# Nanobody mutations at the surface of an Orf172 domain protein

The site on this target, the Bacteriophage T5 Orf172 DNA-binding domain-containing protein of *Gymnopus androsaceus* JB14, posed a problem of mixed chemistry. Nonpolar side chains lay beside charged and polar groups, which are costly to bury without new partners.

Target sequence: MARLRRSKAGCWARDTRRPYLKRLKAWDKAVKKFFTKRTRAGWIYIFFDGFFDGNAIFKLGKTNNLFRRIQEWDLYCPNPDRIWLEAFWVLNAIRTESLLHIALEELCEQRPRYICKCGIAHIEKFGFKGLLPLVTYEKRIRPLVARRVAMKLYRKRNQKQGNYWRQPES

Starting nanobody (VHH) sequence: QVQLVESGGGLVQAGGSLRLSCAASGIDISYSSMAWYRQDPGKQRALVARISTSGNALYDDSVKGRFTISRDNAKNTVHLQMNSLKPEDTAVYYCNAQDLERLKKYWGQGTQVTVSS

Predicted starting complex, target first:
């Protein structure tokens, strides 16, 4: 059974966004920490997870097996409102996820922590204003995600609009 | 008003083939991620295969190489070609749509697949 990441039980917070300086330090740490070892290719995935506090909630995570991860979310944390948006294969999933979480934290209107229907407060959920979540994803989130998955090694490869399961070339 | 109607299930001997079809009405599946799920008695529905709006497919390891999911957006249908069937493939199979424009999920009523040895 793969473990979905969680926080302390019963911990609730309307907004957990860190101040700018702390985000900058986290960014520098993420860039440096993952250069020293052989990296693992994997999937970066994102889904819409319903509305909370008037904001559209998006979750971004990583996995080495996208099919199994979808099954785990369906089994251990079902949510009828959840819509899987896209997944991207990248050469260093750990670093890419870390950098994307920091970038989403900077961009979002809210980074809440609340108990899901499964009884766990899953981390790294990001709240965005707007009544049309697909438009919010396409206009605000997807350009940020596509830039990071198309880093130097993939920069000549074009972003792909409308694709939900993608392999970046190389 | 949205309907997904499965067909093509039935009884087949091990080693045989079936082609499941899912006809959608009330939505344009070109804006949906489409999937087939199976349900065994007493268990939750489990994902078997999923195909993105652009045609990229994902499969459970147990069916990889034997099953093929495909979509025909012009006919508003999704198919599951099931080859080299085994008794373990016996289940009710459900069509699922995740409509990315309305952000809603839809399910069919299911079709029984029974594989005898």
């Amino acid at each position: 059974m793969a473990r979905l990441r969680r926080s302390k039980a019963g911990c609730w917070a309307r907004d957990t966004r860190r101040p700018y300086l702390k985000r900058l330090k986290a960014w520098d740490k993420a860039v440096k920490k993952f250069f020293t070892k052989r990296t693992r290719a994997g999937w970066i995935y994102i889904f819409f997870d319903g509305f909370f506090d008037g904001n559209a909630i998006f979750k971004l995570g990583k996995t080495n097996n996208l099919f199994r991860r979808i099954q785990e979310w369906d089994l251990y944390c079902p949510n009828p409102d959840r819509i899987w948006l896209e997944a991207f294969w990248v050469l260093n999933a750990i670093r890419t996820e870390s950098l994307l979480h920091i970038a989403l934290e900077e961009l979002c209107e809210q980074r809440p922590r609340y108990i899901c229907k499964c009884g766990i407060a899953h981390i790294e959920k990001f709240g965005f204003k707007g009544l049309l979540p697909l438009v919010t994803y396409e206009k605000r989130i997807r350009p940020l995600v596509a830039r990071r998955v198309a880093m130097k090694l993939y920069r000549k490869r074009n972003q792909k609009q409308g694709n939900y399961w993608r392999q970046p070339e190389s | 008003q949205v309907q997904l109607v499965e067909s093509g299930g039935g009884l087949v001997q091990a080693g045989g083939s079936l082609r499941l079809s899912c006809a959608a009405s009330g939505i344009d599946i070109s804006y949906s991620s489409m999937a087939w799920y199976r349900q065994d008695p007493g268990k939750q529905r489990a994902l078997v295969a999923r195909i993105s709006t652009s045609g990229n497919a994902l499969y459970d390891d147990s069916v990889k190489g034997r099953f093929t999911i495909s979509r025909d957006n012009a006919k508003n249908t999704v198919h599951l070609q099931m080859n080299s069937l085994k008794p373990e493939d016996t289940a009710v199979y459900y069509c699922n749509a995740q409509d990315l424009e309305r952000l809603k999920k839809y399910w069919g009523q299911g079709t029984q697949v029974t594989v005898s040895s």

All structures and outcomes here were computed, not measured. Residues are numbered sequentially along each chain, without an antibody scheme. Each candidate was made from the current lead, initially the starting nanobody.

## 1. E101->D

Binder E101, in CDR3, had no steady target contact. Shortening it to aspartate appeared to impair predicted binding severely. The candidate could not be placed reliably, and the contacts did not explain the loss.

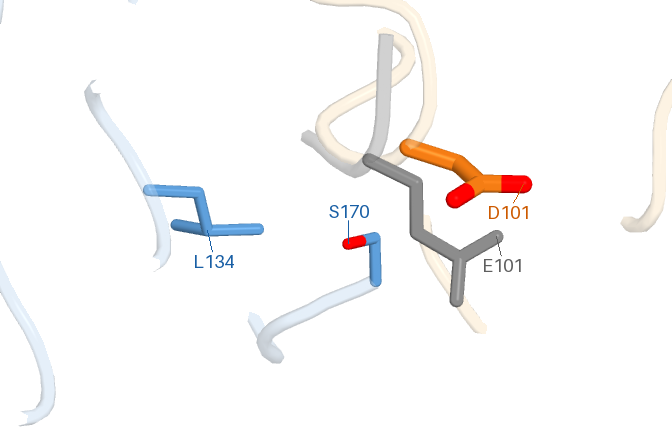
E101->D near target L134 and S170, with the old side chain gray, the new one orange and target residues blue. In every panel, a dashed line is a polar contact in that particular model; a bond that most other predictions lack is treated as absent in the text.

## 2. Q98->N

Binder Q98, in CDR3, lay against target I83 and hydrogen-bonded to the backbone of target W84. With asparagine in place, modelled engagement was worse than the current lead's. The pose was uncertain. Asparagine keeps the amide but is one methylene shorter, perhaps too short to reach that backbone.

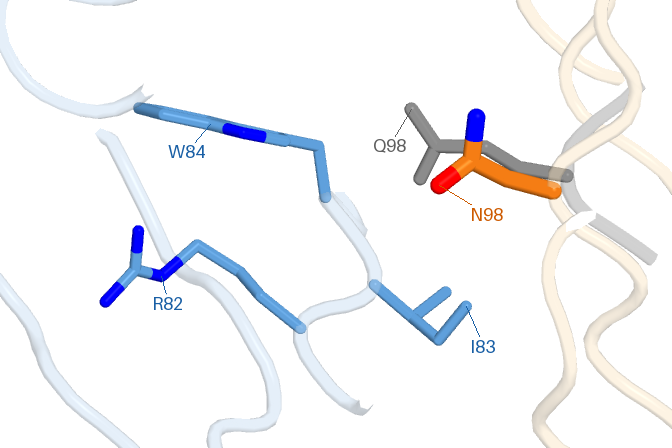
Q98->N beside target R82, I83 and W84.

## 3. Q98->M

Methionine replaced the same glutamine, the partner of target I83 and W84. The predicted binding verdict was much worse, and no dependable pose emerged. Methionine has comparable length but no amide, suggesting that reach alone was insufficient.

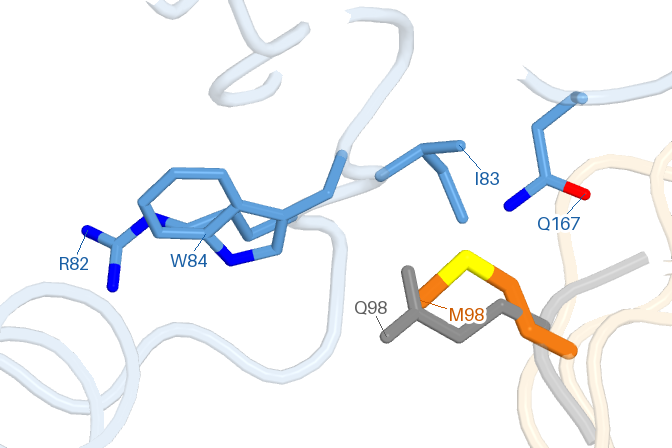
Q98->M beside target R82, I83, W84 and Q167.

## 4. Y59->K

Binder Y59, in CDR2, only grazed target F67. Lysine here greatly reduced computed engagement relative to the current lead and left the binding geometry unresolved. So light a contact hardly explained this, although the ring may have supported the nanobody's own structure.

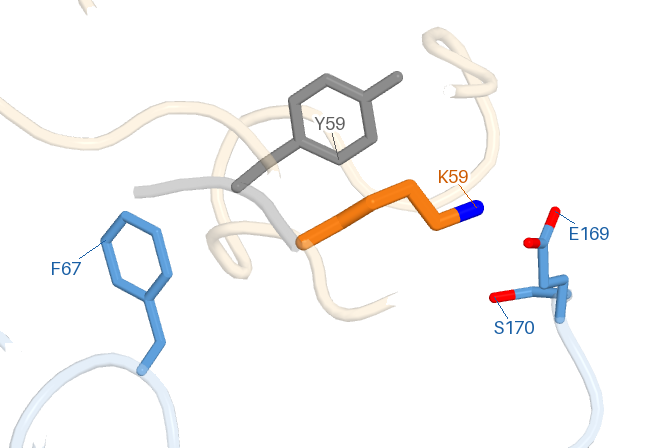
Y59->K with target F67, E169 and S170.

## 5. S54->Y

Binder S54, in CDR2, made no consistent contact with the target. The tyrosine candidate was predicted to underperform the current lead. It had no reliable placement, so crowding by the larger ring remained only a possibility.

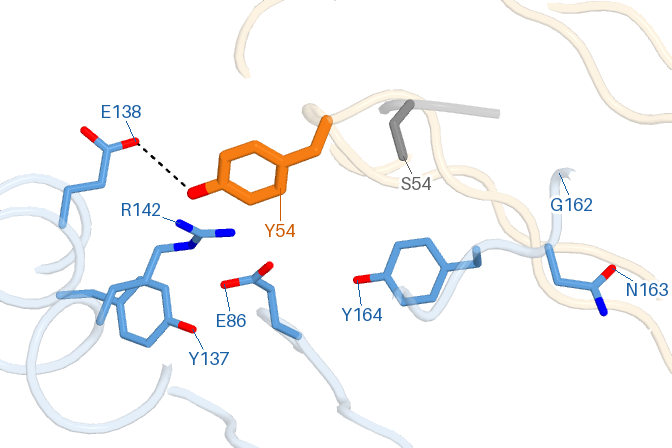
S54->Y with target residues including E86, Y137, E138 and R142.

## 6. Q98->V

Valine replaced binder Q98, which touched target I83 and bonded to the W84 backbone. The computed verdict was a large loss, with no trustworthy pose. Short and nonpolar, valine presumably failed because it could not supply glutamine's hydrogen bond.

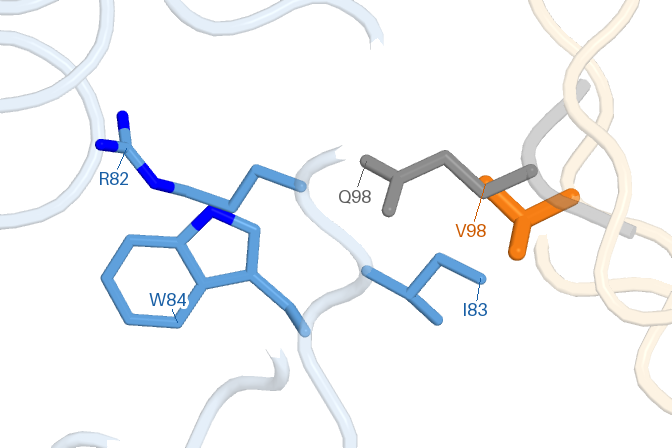
Q98->V beside target R82, I83 and W84.

## 7. R50->G

Binder R50, in CDR2, rested against target W165. Mutation to glycine appeared to improve predicted binding greatly, and this candidate became the current lead.

G50 had no steady contact, but the pose shifted. Binder Y31 reached target L134, and binder S33 hydrogen-bonded to the backbones of target W84 and L85. Binder Y37 lost its bond to target D74, while binder S52 and K105 stopped packing against target W165 and R82, respectively. Removing the long arginine probably let the nanobody settle along the target strand.

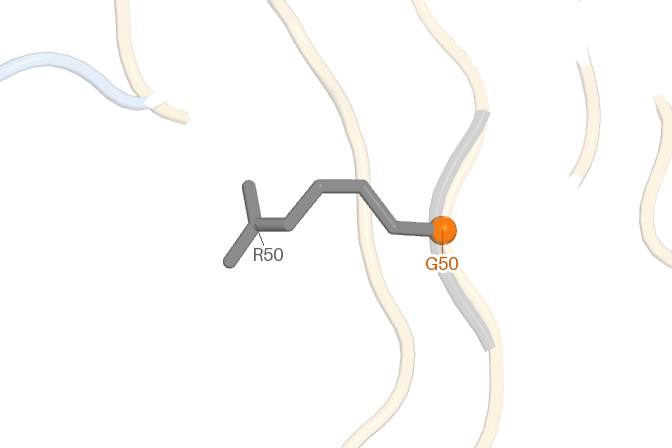
R50->G, with the old binder laid onto the new pose and no target residue close enough to draw.

## 8. K105->N

Binder K105, in CDR3, hydrogen-bonded to the backbones of target N79 and R82 and lay against P80. With asparagine in place, predicted engagement was far worse than the current lead's. No pose was well defined. Lysine's length and charged amine likely suited the backbone carbonyls of this loop better than a short amide.

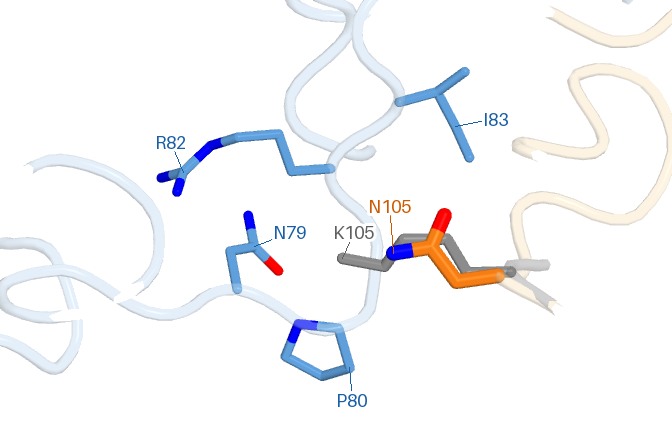
K105->N, with the variant laid onto the earlier pose beside target N79, P80, R82 and I83.

## 9. Y31->H

Binder Y31, in CDR1, contacted L134 on a target helix. With histidine, the predicted binding verdict was an improvement, and the mutation joined G50 in the current lead.

H31 still touched target L134. Binder T53 gained packing and backbone hydrogen bonds with target L85, while binder S33 lost its bond to that residue. Binder S54 and L58 also lost contact with target R142 and W43, respectively. The smaller ring may have allowed neighbouring loops to fit better.

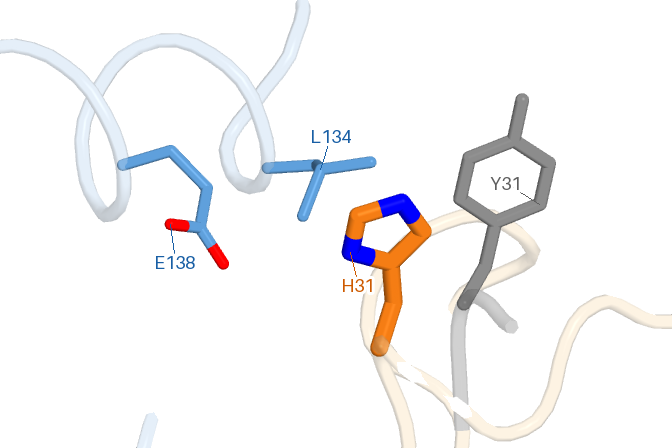
Y31->H beside target L134 and E138.

## 10. G50->R

Binder G50 had no steady target partner. Restoring arginine sharply reduced modelled engagement relative to the current lead.

R50 merely brushed target I70, Y164 and W165, and the pose shifted. Binder Y37 regained its bond to target D74, and binder L103 gained packing on target I83 and L134. However, binder H31, S33 and S52 lost their contacts with target L134, W84 and E86, respectively. This supported the inference that arginine obstructed the more favorable pose.

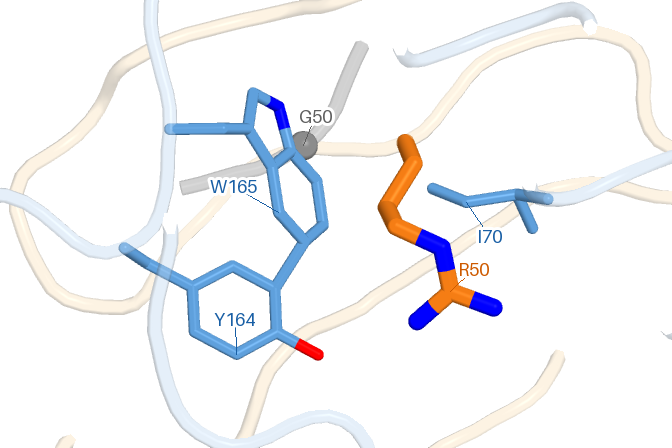
G50->R near target I70, Y164 and W165.

## 11. S33->T

Binder S33, in CDR1, hydrogen-bonded to the backbone of target W84. The threonine candidate was predicted to outbind the current lead and replaced it.

T33 kept the bond and added packing against W84, plausibly through its extra methyl group. Binder S54 regained its bond to target R142, and binder L58 packed against target W43 and A87, although binder T53 lost its contacts with target L85.

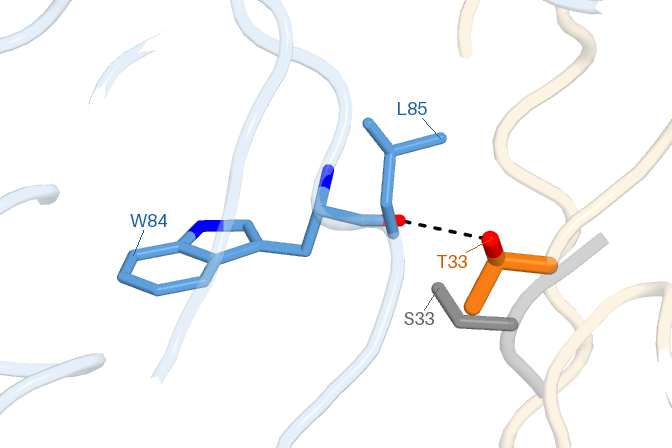
S33->T beside target W84 and L85.

## 12. N56->W

Binder N56, in CDR2, lay against target E86 and hydrogen-bonded to both E86 and the A87 backbone. The computed verdict on tryptophan was a large loss.

W56 instead contacted target W43 and Q161 in a shifted pose. Binder L47 and L58 found new partners, but binder H31 and T33 left target L134 and W84. The bulky indole probably could not reproduce the amide's bonds to the strand.

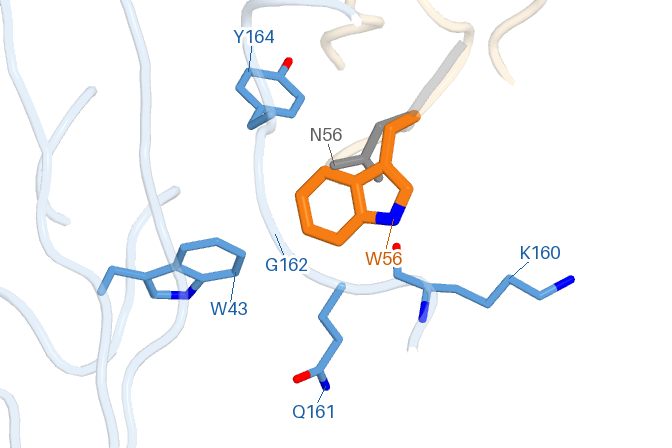
N56->W, with the old binder laid onto the new pose, near target residues including W43 and Q161.

## 13. T33->A

Binder T33 packed against target W84 and bonded to its backbone. Alanine here appeared to impair predicted binding severely.

The pose shifted, with A33 touching target L85. Binder L100 gained packing on target F48 and P133, while binder L58 left target A87. Since serine and threonine both made the backbone bond, the missing hydroxyl was the likely cause.

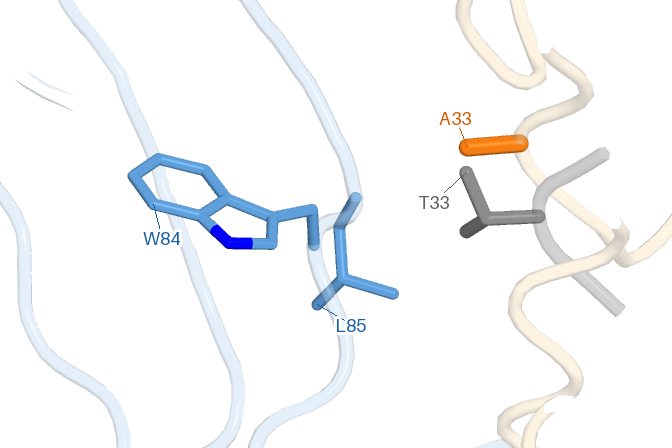
T33->A beside target W84 and L85.

## 14. Q98->Y

Binder Q98 now packed against target I83 and W84 and retained its backbone bond. With tyrosine in place, modelled engagement was far worse than the current lead's. The complex had no reliable geometry. Tyrosine can hydrogen-bond, but its rigid ring probably could not position a polar group as glutamine did.

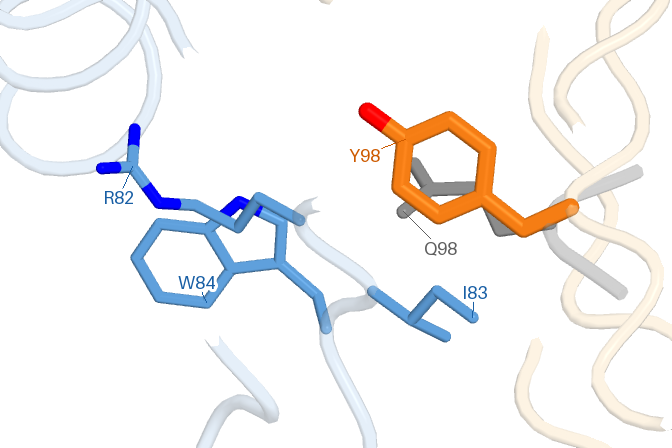
Q98->Y beside target R82, I83 and W84.

## 15. N56->V

Valine replaced binder N56, the hydrogen-bonding partner of target E86 and A87. The predicted binding verdict was much worse.

V56 only skimmed target Y164 and W165. In the shifted pose, binder T33 moved from target W84 to W165, and binder H31 lost target L134. Losses with both a small and a large replacement pointed to the missing amide more than to size.

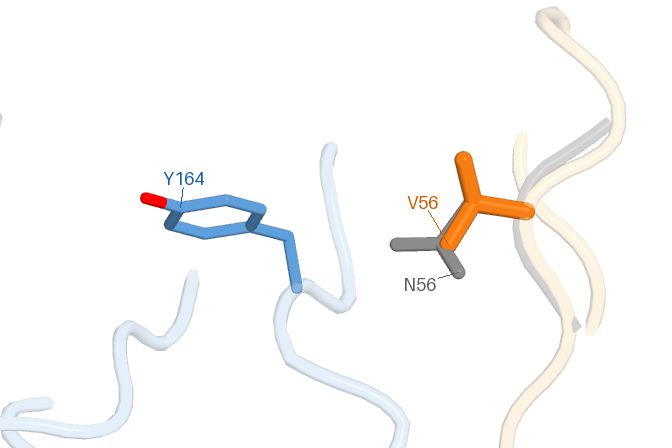
N56->V, with the old binder laid onto the new pose, near target Y164.

## 16. L100->F

Binder L100, in CDR3, nestled against target I83, L85 and L134. With phenylalanine, computed engagement was comparable to that of the current lead, which was retained.

F100 kept those contacts and added target F48 and P133, but binder L103 lost its contact with F48. The ring may have largely redistributed packing between the two binder residues.

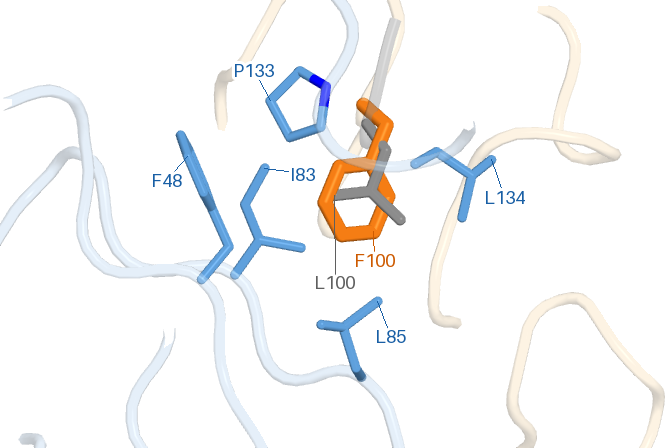
L100->F among target F48, I83, L85, P133 and L134.

## The final design and the target's preferences

The best design carried R50->G, Y31->H and S33->T. It was predicted to bind far better than the starting nanobody, and its interface was modelled with confidence.

Final sequence: QVQLVESGGGLVQAGGSLRLSCAASGIDISHSTMAWYRQDPGKQRALVAGISTSGNALYDDSVKGRFTISRDNAKNTVHLQMNSLKPEDTAVYYCNAQDLERLKKYWGQGTQVTVSS

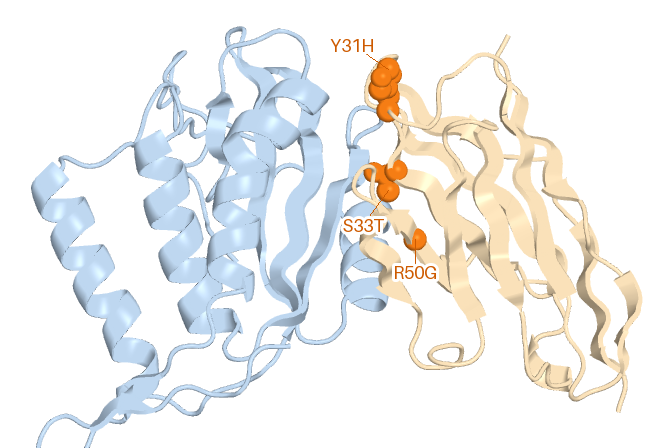
The final complex, with the target pale blue, the binder pale orange and side chains that differ from the start as orange spheres.

The predictions favored well-placed hydrogen bonds along the target strand from W84 to A87. Binder T33 and Q98 bonded to the W84 backbone, with a small hydroxyl-bearing residue preferred at 33 and a full-length glutamine at 98. Binder S52 and N56 engaged target E86, and N56 also reached the A87 backbone. The long, charged binder K105 held the adjoining target loop, while binder S54 bonded to target R142.

Nonpolar packing flanked these bonds. Binder L100 and L103 covered the target patch of F48, F51, I83, L85, P133 and L134, with phenylalanine tolerated at 100. Binder L58 covered target W43 and A87, and histidine was preferred to tyrosine at binder position 31, against target L134.

In the binder, the predictions favored glycine over arginine at 50, even though glycine made no steady contact. They argued against exchanging the polar anchors at 33, 56, 98 and 105 for side chains lacking their bonding groups or reach. D101, K59 and Y54 were also disfavored in the starting nanobody, for reasons the contacts left unexplained.